# Side-chain replacements in a nanobody against a bacterial nucleotidyl transferase domain protein

A phenylalanine projecting from a target helix, surrounded by nanobody side chains, marked the modelled site on a bacterial polymerase nucleotidyl transferase domain-containing protein.

Target sequence: MTPLDQYSRIINDLCEKHKVKRLYAFGSVLTDKFSETSDIDFMVDFDSIDLQQYADNYFSLKFALEETLHRRVDLLEERALKNPFFKKAVEGQRRLIYGS

Starting nanobody: EVQLVESGGGLVQPGGSLRLSCAASGFTFGRTVESWVRQAPGKGLEWIGRIDDDGNTKYNPSLKSLVTISRDNSKNTLYLQMNSLRAEDTATYYCAKMIFYDDDDGGFLVELYWGQGTTVTVSS

In silico complex, binder last:
């Protein structure tokens, strides 16, 4: 049971609206170290959309999640992961929230 | 590596105008989308608008009449012109730059850079 479970329907609706292919959570939100001041880390990959829509969807999703969850959201883009060691570490410690 | 530095913030009277700058350093070959975002004290982030490589802009509808985004490519600088300022426009203003690169696998990669912010205070 994570802090995100009570928001699952709203998060799903936001992901569908913003053409999200997959959304993962990672970091402290998945641990007992999560606090009222903790940021929430998400990783996102969008469906095939053009570059202008990508930027629009990225910011709109980020801000909608922050409003819904009442805190800062770090929205990491799967397409931005260049460091193979960091990428592997995140992939091993993430939880699927939306998509397949 | 790209760095973004905002400037031009400060104290301004209600009804006044202010132009913010976001100077970018570093060279890129990708397509870009550059954005302005603000955060009022104790509030969440609010999107202001963005401009793409072709100069096409899109604005938050609630701010559309008050702001204009432009870019000077010769100075590698993004601008936010704000007019008819009110106390509610008091915030820290951030620029962000999203850069898209073609990937050898037929997709694309994305990089996102944020500035440190510049503070605007609208007060008598």
């Amino acid at each position: 049971m994570t802090p995100l479970d009570q928001y699952s329907r709203i998060i799903n609706d936001l992901c569908e609206k913003h053409k999200v292919k997959r959304l993962y959570a990672f970091g402290s939100v998945l641990t007992d170290k999560f606090s009222e001041t903790s940021d929430i880390d998400f990783m996102v990959d969008f469906d095939s959309i053009d570059l202008q829509q990508y930027a629009d969807n990225y910011f709109s999703l980020k801000f909608a999640l922050e409003e819904t969850l009442h805190r800062r959201v770090d929205l990491l883009e799967e397409r931005a992961l260049k460091n193979p060691f960091f990428k592997k570490a995140v992939e091993g410690q993430r939880r699927l929230i939306y998509g397949s | 590596e790209v760095q973004l530095v905002e400037s031009g913030g400060g104290l301004v009277q209600p009804g006044g105008s202010l132009r913010l700058s976001c100077a970018a350093s570093g060279f890129t070959f990708g397509r870009t989308v550059e954005s302005w975002v603000r955060q009022a004290p104790g509030k969440g982030l609010e999107w202001i608008g963005r401009i793409d490589d072709d100069g096409n802009t899109k604005y938050n509808p609630s701010l559309k009449s008050l702001v204009t985004i432009s870019r000077d490519n010769s100075k590698n600088t993004l601008y936010l012109q704000m007019n008819s300022l009110r106390a509610e426009d008091t915030a820290t203003y951030y620029c962000a730059k999203m850069i898209f690169y073609d990937d050898d696998d037929g997709g694309f990669l994305v990089e996102l850079y944020w500035g440190q912010g510049t503070t605007v205070t609208v007060s008598s």

That residue, target Phe59, lay in a helical patch with Leu51, Tyr54, Ala55, Tyr58 and Phe63. The site also included polar Gln52 and Asp56 and a loop spanning Arg79 to Lys82. Numbering is sequential along each chain and follows no antibody scheme. All structures and outcomes were computed, and none came from an experiment.

## Ala96Arg

Ala96Arg in CDR3 was predicted to diminish binding sharply. The alanine had rested against target Phe59, whereas the mutant could not be placed reliably on the target. A long, charged side chain probably could not fit beside that ring.

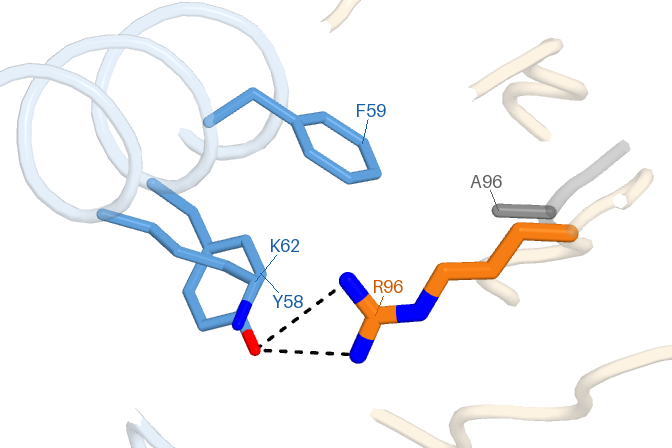
Ala96Arg is shown with target Tyr58, Phe59 and Lys62, with the old side chain gray, the new one orange and target residues blue. Dashes in these pictures mark polar contacts in a single prediction; the text goes by what most predictions agree on, which may be fewer bonds.

## Asp52Glu

Predicted binding was essentially unchanged by Asp52Glu in CDR2, and the aspartate stayed. A hydrogen bond to target Gln52 gave way to packing against the same residue, suggesting that a longer acidic side chain was tolerated without offering an advantage.

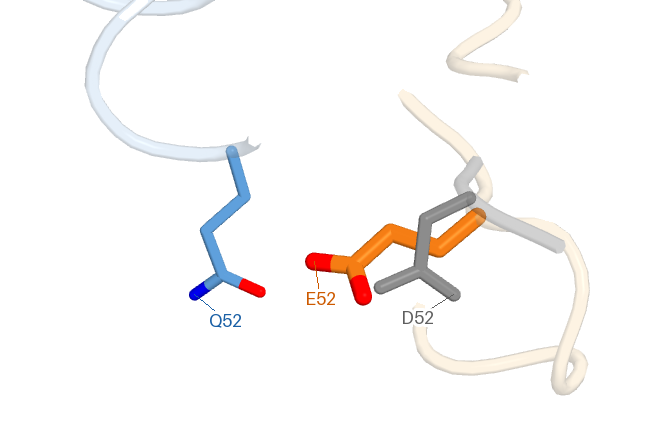
Asp52Glu is shown beside target Gln52.

## Glu111Asp

The CDR3 mutant Glu111Asp ranked higher and became the working design. Glutamate had packed against target Lys82 and formed a salt bridge with it, while the shorter aspartate made no consistent target contact in this model. The contacts therefore did not explain the gain.

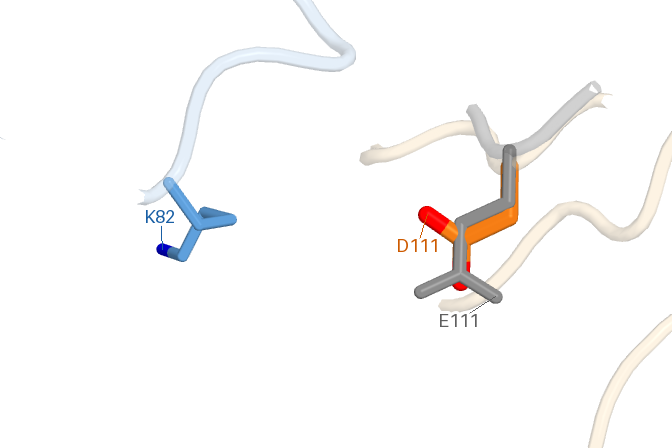
Glu111Asp is shown beside target Lys82.

## Leu109Asn

With Leu109Asn in CDR3, the nanobody was expected to be a much weaker binder. Leucine had lain against target Arg79 and Lys82, but asparagine only grazed Arg79. A short, polar amide was probably a poor partner for the hydrocarbon stems of these basic residues.

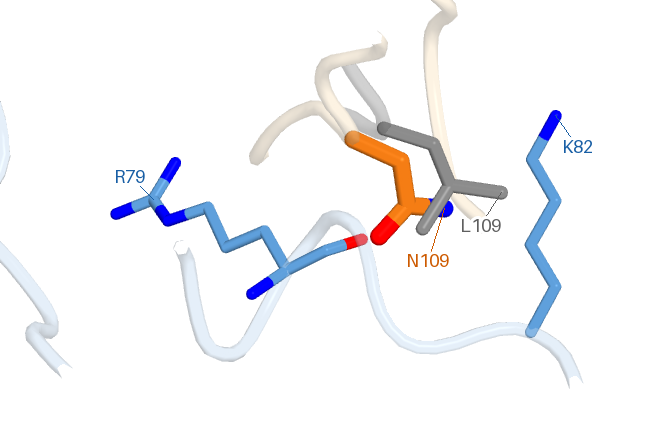
Leu109Asn is shown with target Arg79 and Lys82.

## Phe108Tyr

Phe108Tyr, also in CDR3, ranked far below the working design. Phenylalanine had packed against target Tyr54 and Arg79, and the mutant yielded no dependable complex. The added hydroxyl may have been crowded or buried without a partner, although neither could be confirmed.

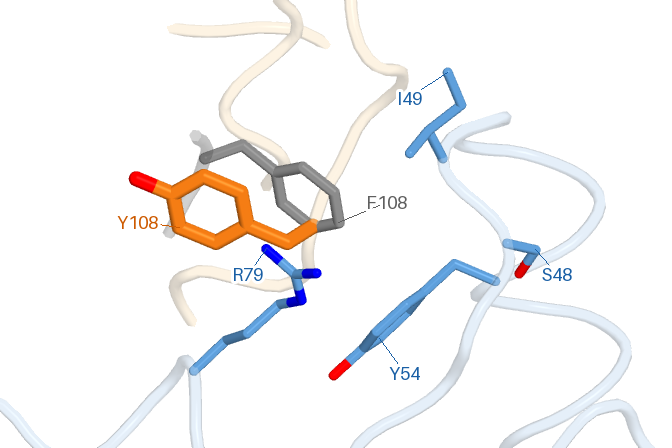
Phe108Tyr is overlaid on the earlier design's pose, with target Ser48, Ile49, Tyr54 and Arg79.

## Asp52Asn

The CDR2 replacement Asp52Asn reduced predicted binding. The hydrogen bond to target Gln52 dwindled to a marginal contact, and binder Arg50 also lost its packing against Gln52. Because glutamate had been tolerated and the neutral amide was not, negative charge appeared to matter, perhaps by positioning Arg50.

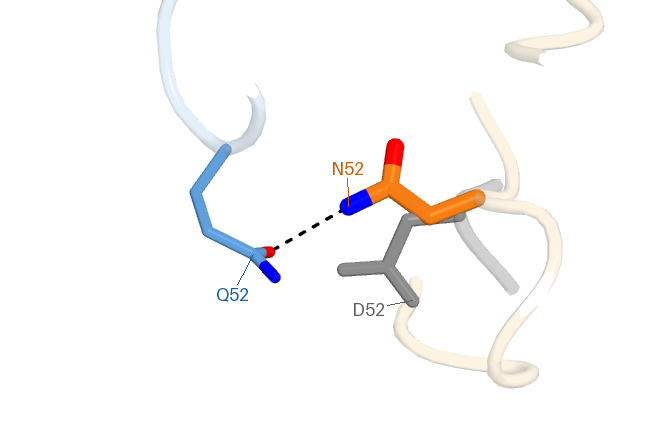
Asp52Asn is shown beside target Gln52.

## Lys58His

Lys58His in CDR2 was expected to give a weaker binder. Lysine had formed a salt bridge with target Asp56, which histidine scarcely reached. Being shorter and mostly uncharged at neutral pH, histidine probably could not sustain the ion pair.

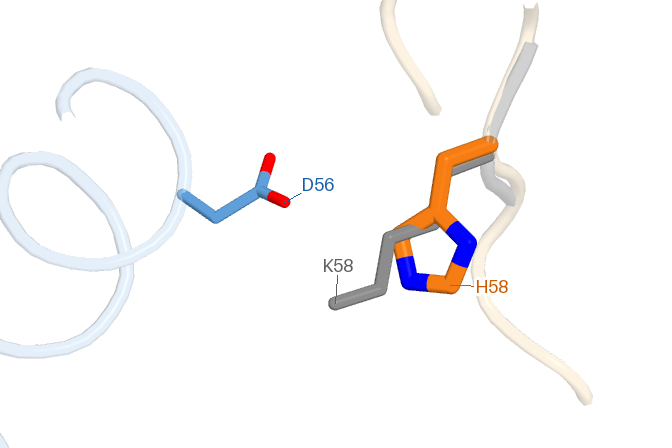
Lys58His is shown beside target Asp56.

## Phe100Leu

The CDR3 mutant Phe100Leu ranked lower. Both side chains packed against target Leu51 and Tyr54, so no lost partner accounted for the result. The broad aromatic ring may have covered this nonpolar surface more fully than leucine did.

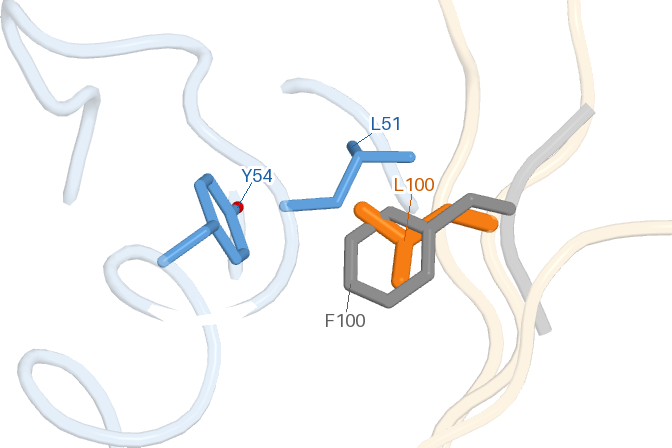
Phe100Leu is shown with target Leu51 and Tyr54.

## Phe108Glu

Predicted binding was greatly reduced by Phe108Glu in CDR3. The replacement removed the ring that had lain against target Tyr54 and Arg79, and no trustworthy bound arrangement emerged. Any attraction between glutamate and Arg79 apparently failed to make up for the aromatic packing.

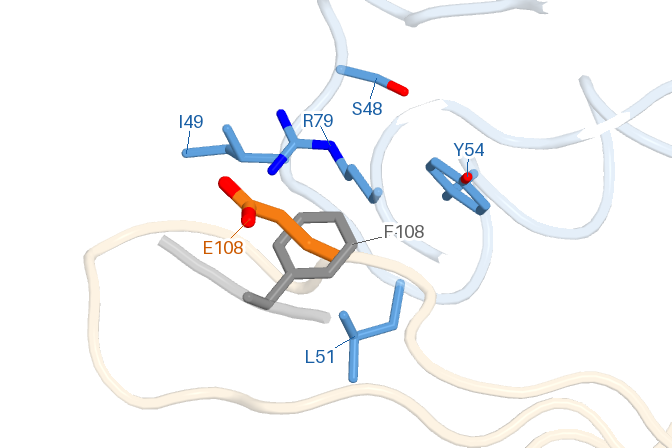
Phe108Glu is overlaid on the earlier design's pose, with target Ile49, Leu51, Tyr54 and Arg79.

## Leu109Tyr

Leu109Tyr ranked about level with the working design and was not adopted. Whereas leucine had contacted target Arg79 and Lys82, tyrosine settled against Leu81 in the same loop. This new packing may have offset the loss, a compensation that asparagine had not provided.

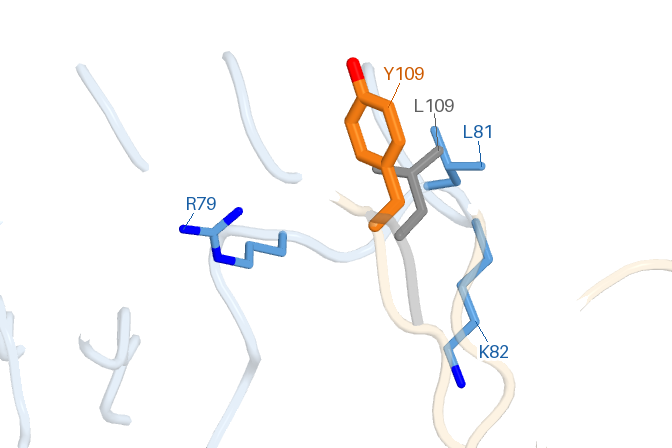
Leu109Tyr is shown with target Arg79, Leu81 and Lys82.

## Met98Phe

Met98Phe in CDR3 was predicted to boost binding and joined Glu111Asp in the working design. Phenylalanine kept methionine's contacts with target Tyr54, Ala55, Tyr58 and Phe59, and binder framework residue Val37 gained contact with Phe59. A rigid ring probably filled this aromatic-lined hollow better than a flexible thioether chain.

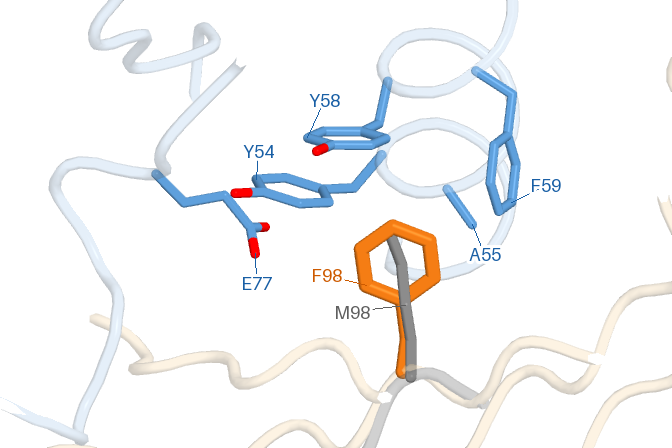
Met98Phe is shown with target Tyr54, Ala55, Tyr58, Phe59 and Glu77.

## Leu109Phe

Leu109Phe ranked lower than the updated working design. Leucine now packed against target Arg79 and Leu81, whereas phenylalanine contacted Lys82. Binder Asp111 gained a salt bridge to Lys82 but lost its packing on Leu81 and its hydrogen bond to that residue's backbone. Binder Tyr101 also left Leu81.

Disengagement from Leu81 may explain why phenylalanine fared worse than tyrosine, although the two were tested in different working designs.

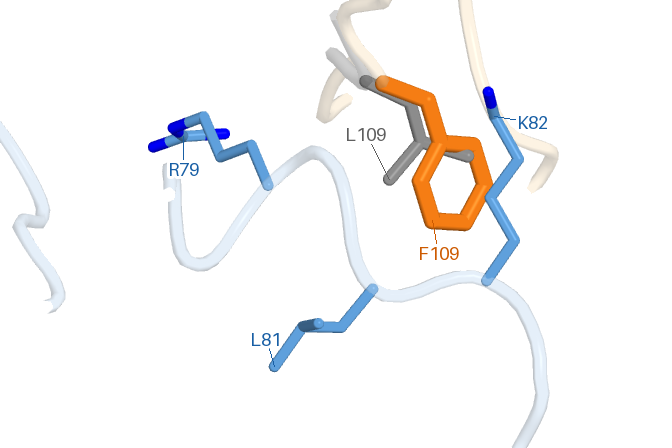
Leu109Phe is shown with target Arg79, Leu81 and Lys82.

## Val33Asn

The CDR1 mutant Val33Asn was expected to be a far weaker binder. Valine had sat against target Ala55, and the mutant's position on the target was uncertain. Alanine's methyl group offers no hydrogen bond, so burying an amide against it was probably costly.

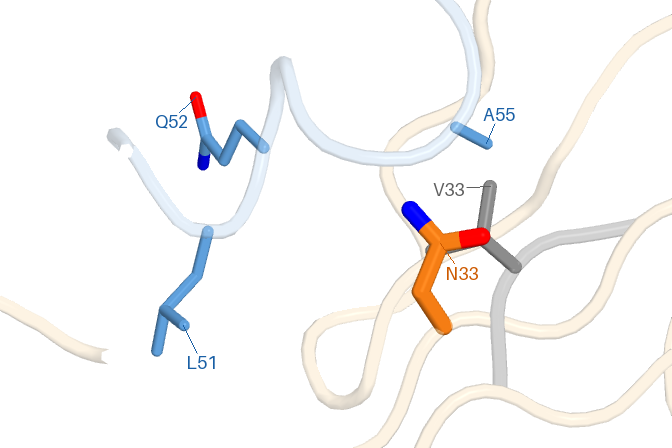
Val33Asn is shown with target Leu51, Gln52 and Ala55.

## Val110Gln

Val110Gln in CDR3 was predicted to diminish binding substantially. Valine had packed against target Tyr54, Glu77 and Arg79, with a main-chain hydrogen bond to the Arg79 backbone. Glutamine still packed against Tyr54 and Glu77 and added hydrogen bonds to both. However, the main-chain pairing moved to target Leu81, and the backbone of binder Leu112 lost its bond to target Lys82. This apparent shift in loop alignment probably outweighed the new bonds.

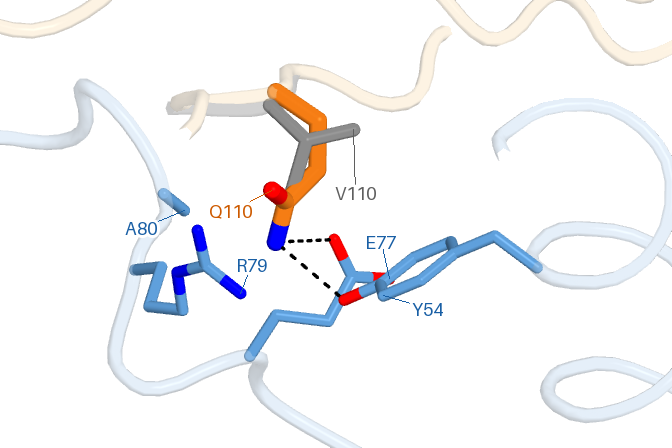
Val110Gln is shown with target Tyr54, Glu77, Arg79 and Ala80.

## Phe108Trp

Phe108Trp left predicted binding about the same, and phenylalanine was retained. Tryptophan preserved the packing against target Tyr54 and Arg79, along with the working design's hydrogen bond from this position's backbone to Arg79. Binder Val33 and Tyr113 gained contact with target Leu51 and Lys82, respectively, while binder Val110 stopped packing against Arg79. Tolerance of this larger ring suggested that tyrosine had suffered from the placement of its hydroxyl more than from overall size.

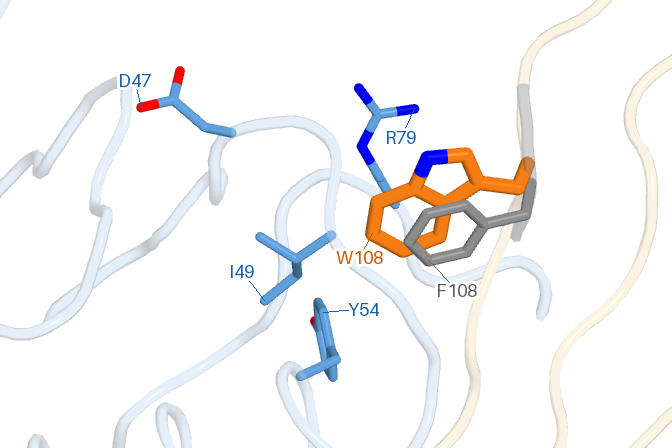
Phe108Trp is shown with target Asp47, Ile49, Tyr54 and Arg79.

## Asp111Glu

Asp111Glu, which restored the starting residue, reduced predicted binding. In the working design containing Phe98, aspartate packed against target Leu81 and Lys82 and hydrogen-bonded to their backbone. Glutamate kept only the Lys82 packing and regained the salt bridge. Binder Tyr101 and Leu109 lost contact with Leu81, and the binder Leu112 backbone lost its bond to Lys82. The shorter acid may have let CDR3 sit closer to the target loop.

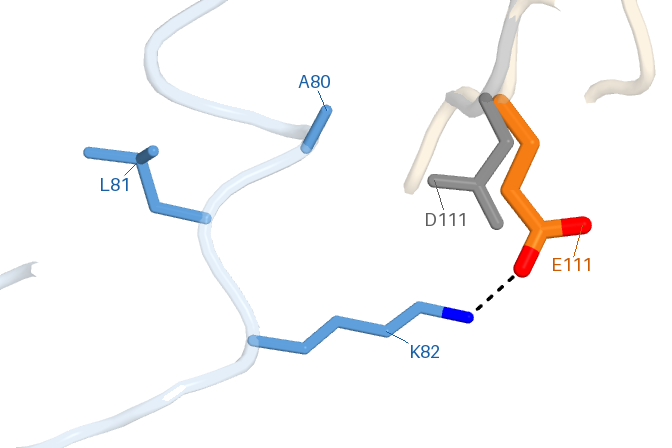
Asp111Glu is shown with target Ala80, Leu81 and Lys82.

## The design with Met98Phe and Glu111Asp

The best design overall carried Met98Phe and Glu111Asp. It ranked far above the starting nanobody, and its interface was predicted with moderate confidence.

Final nanobody: EVQLVESGGGLVQPGGSLRLSCAASGFTFGRTVESWVRQAPGKGLEWIGRIDDDGNTKYNPSLKSLVTISRDNSKNTLYLQMNSLRAEDTATYYCAKFIFYDDDDGGFLVDLYWGQGTTVTVSS

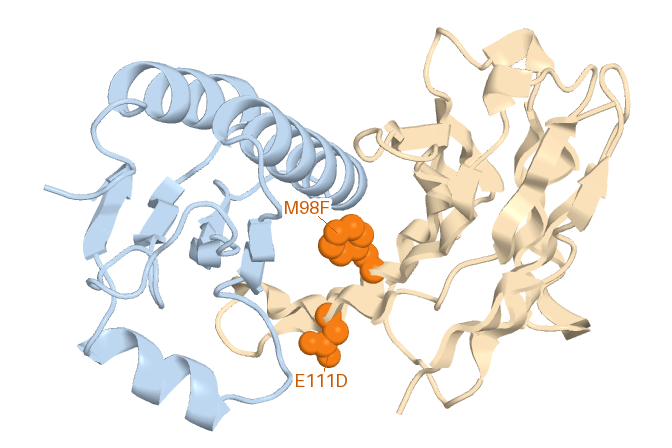
The final complex is shown with the target pale blue, the binder pale orange and the Met98Phe and Glu111Asp side chains as orange spheres.

On the target's helical patch, the predictions favored nonpolar binder residues: phenylalanine at 98 and 100, valine at 33 and a small alanine at 96. Position 108 accepted phenylalanine or tryptophan. Framework Val37, Leu45, Trp47 and Trp114 covered target Phe59 and Phe63 but were not varied. At the polar edge, the predictions favored an acid at binder position 52, facing target Gln52, and lysine at 58, facing target Asp56.

Along the target loop, they favored leucine at binder position 109 (with tyrosine tolerated before Met98Phe), valine at 110 and aspartate at 111. Contact with target Leu81 and the loop backbone appeared more valuable than a salt bridge to Lys82. The replacements most strongly disfavored put charged or polar groups at binder packing positions: asparagine at 33 or 109, arginine at 96, tyrosine or glutamate at 108, and glutamine at 110.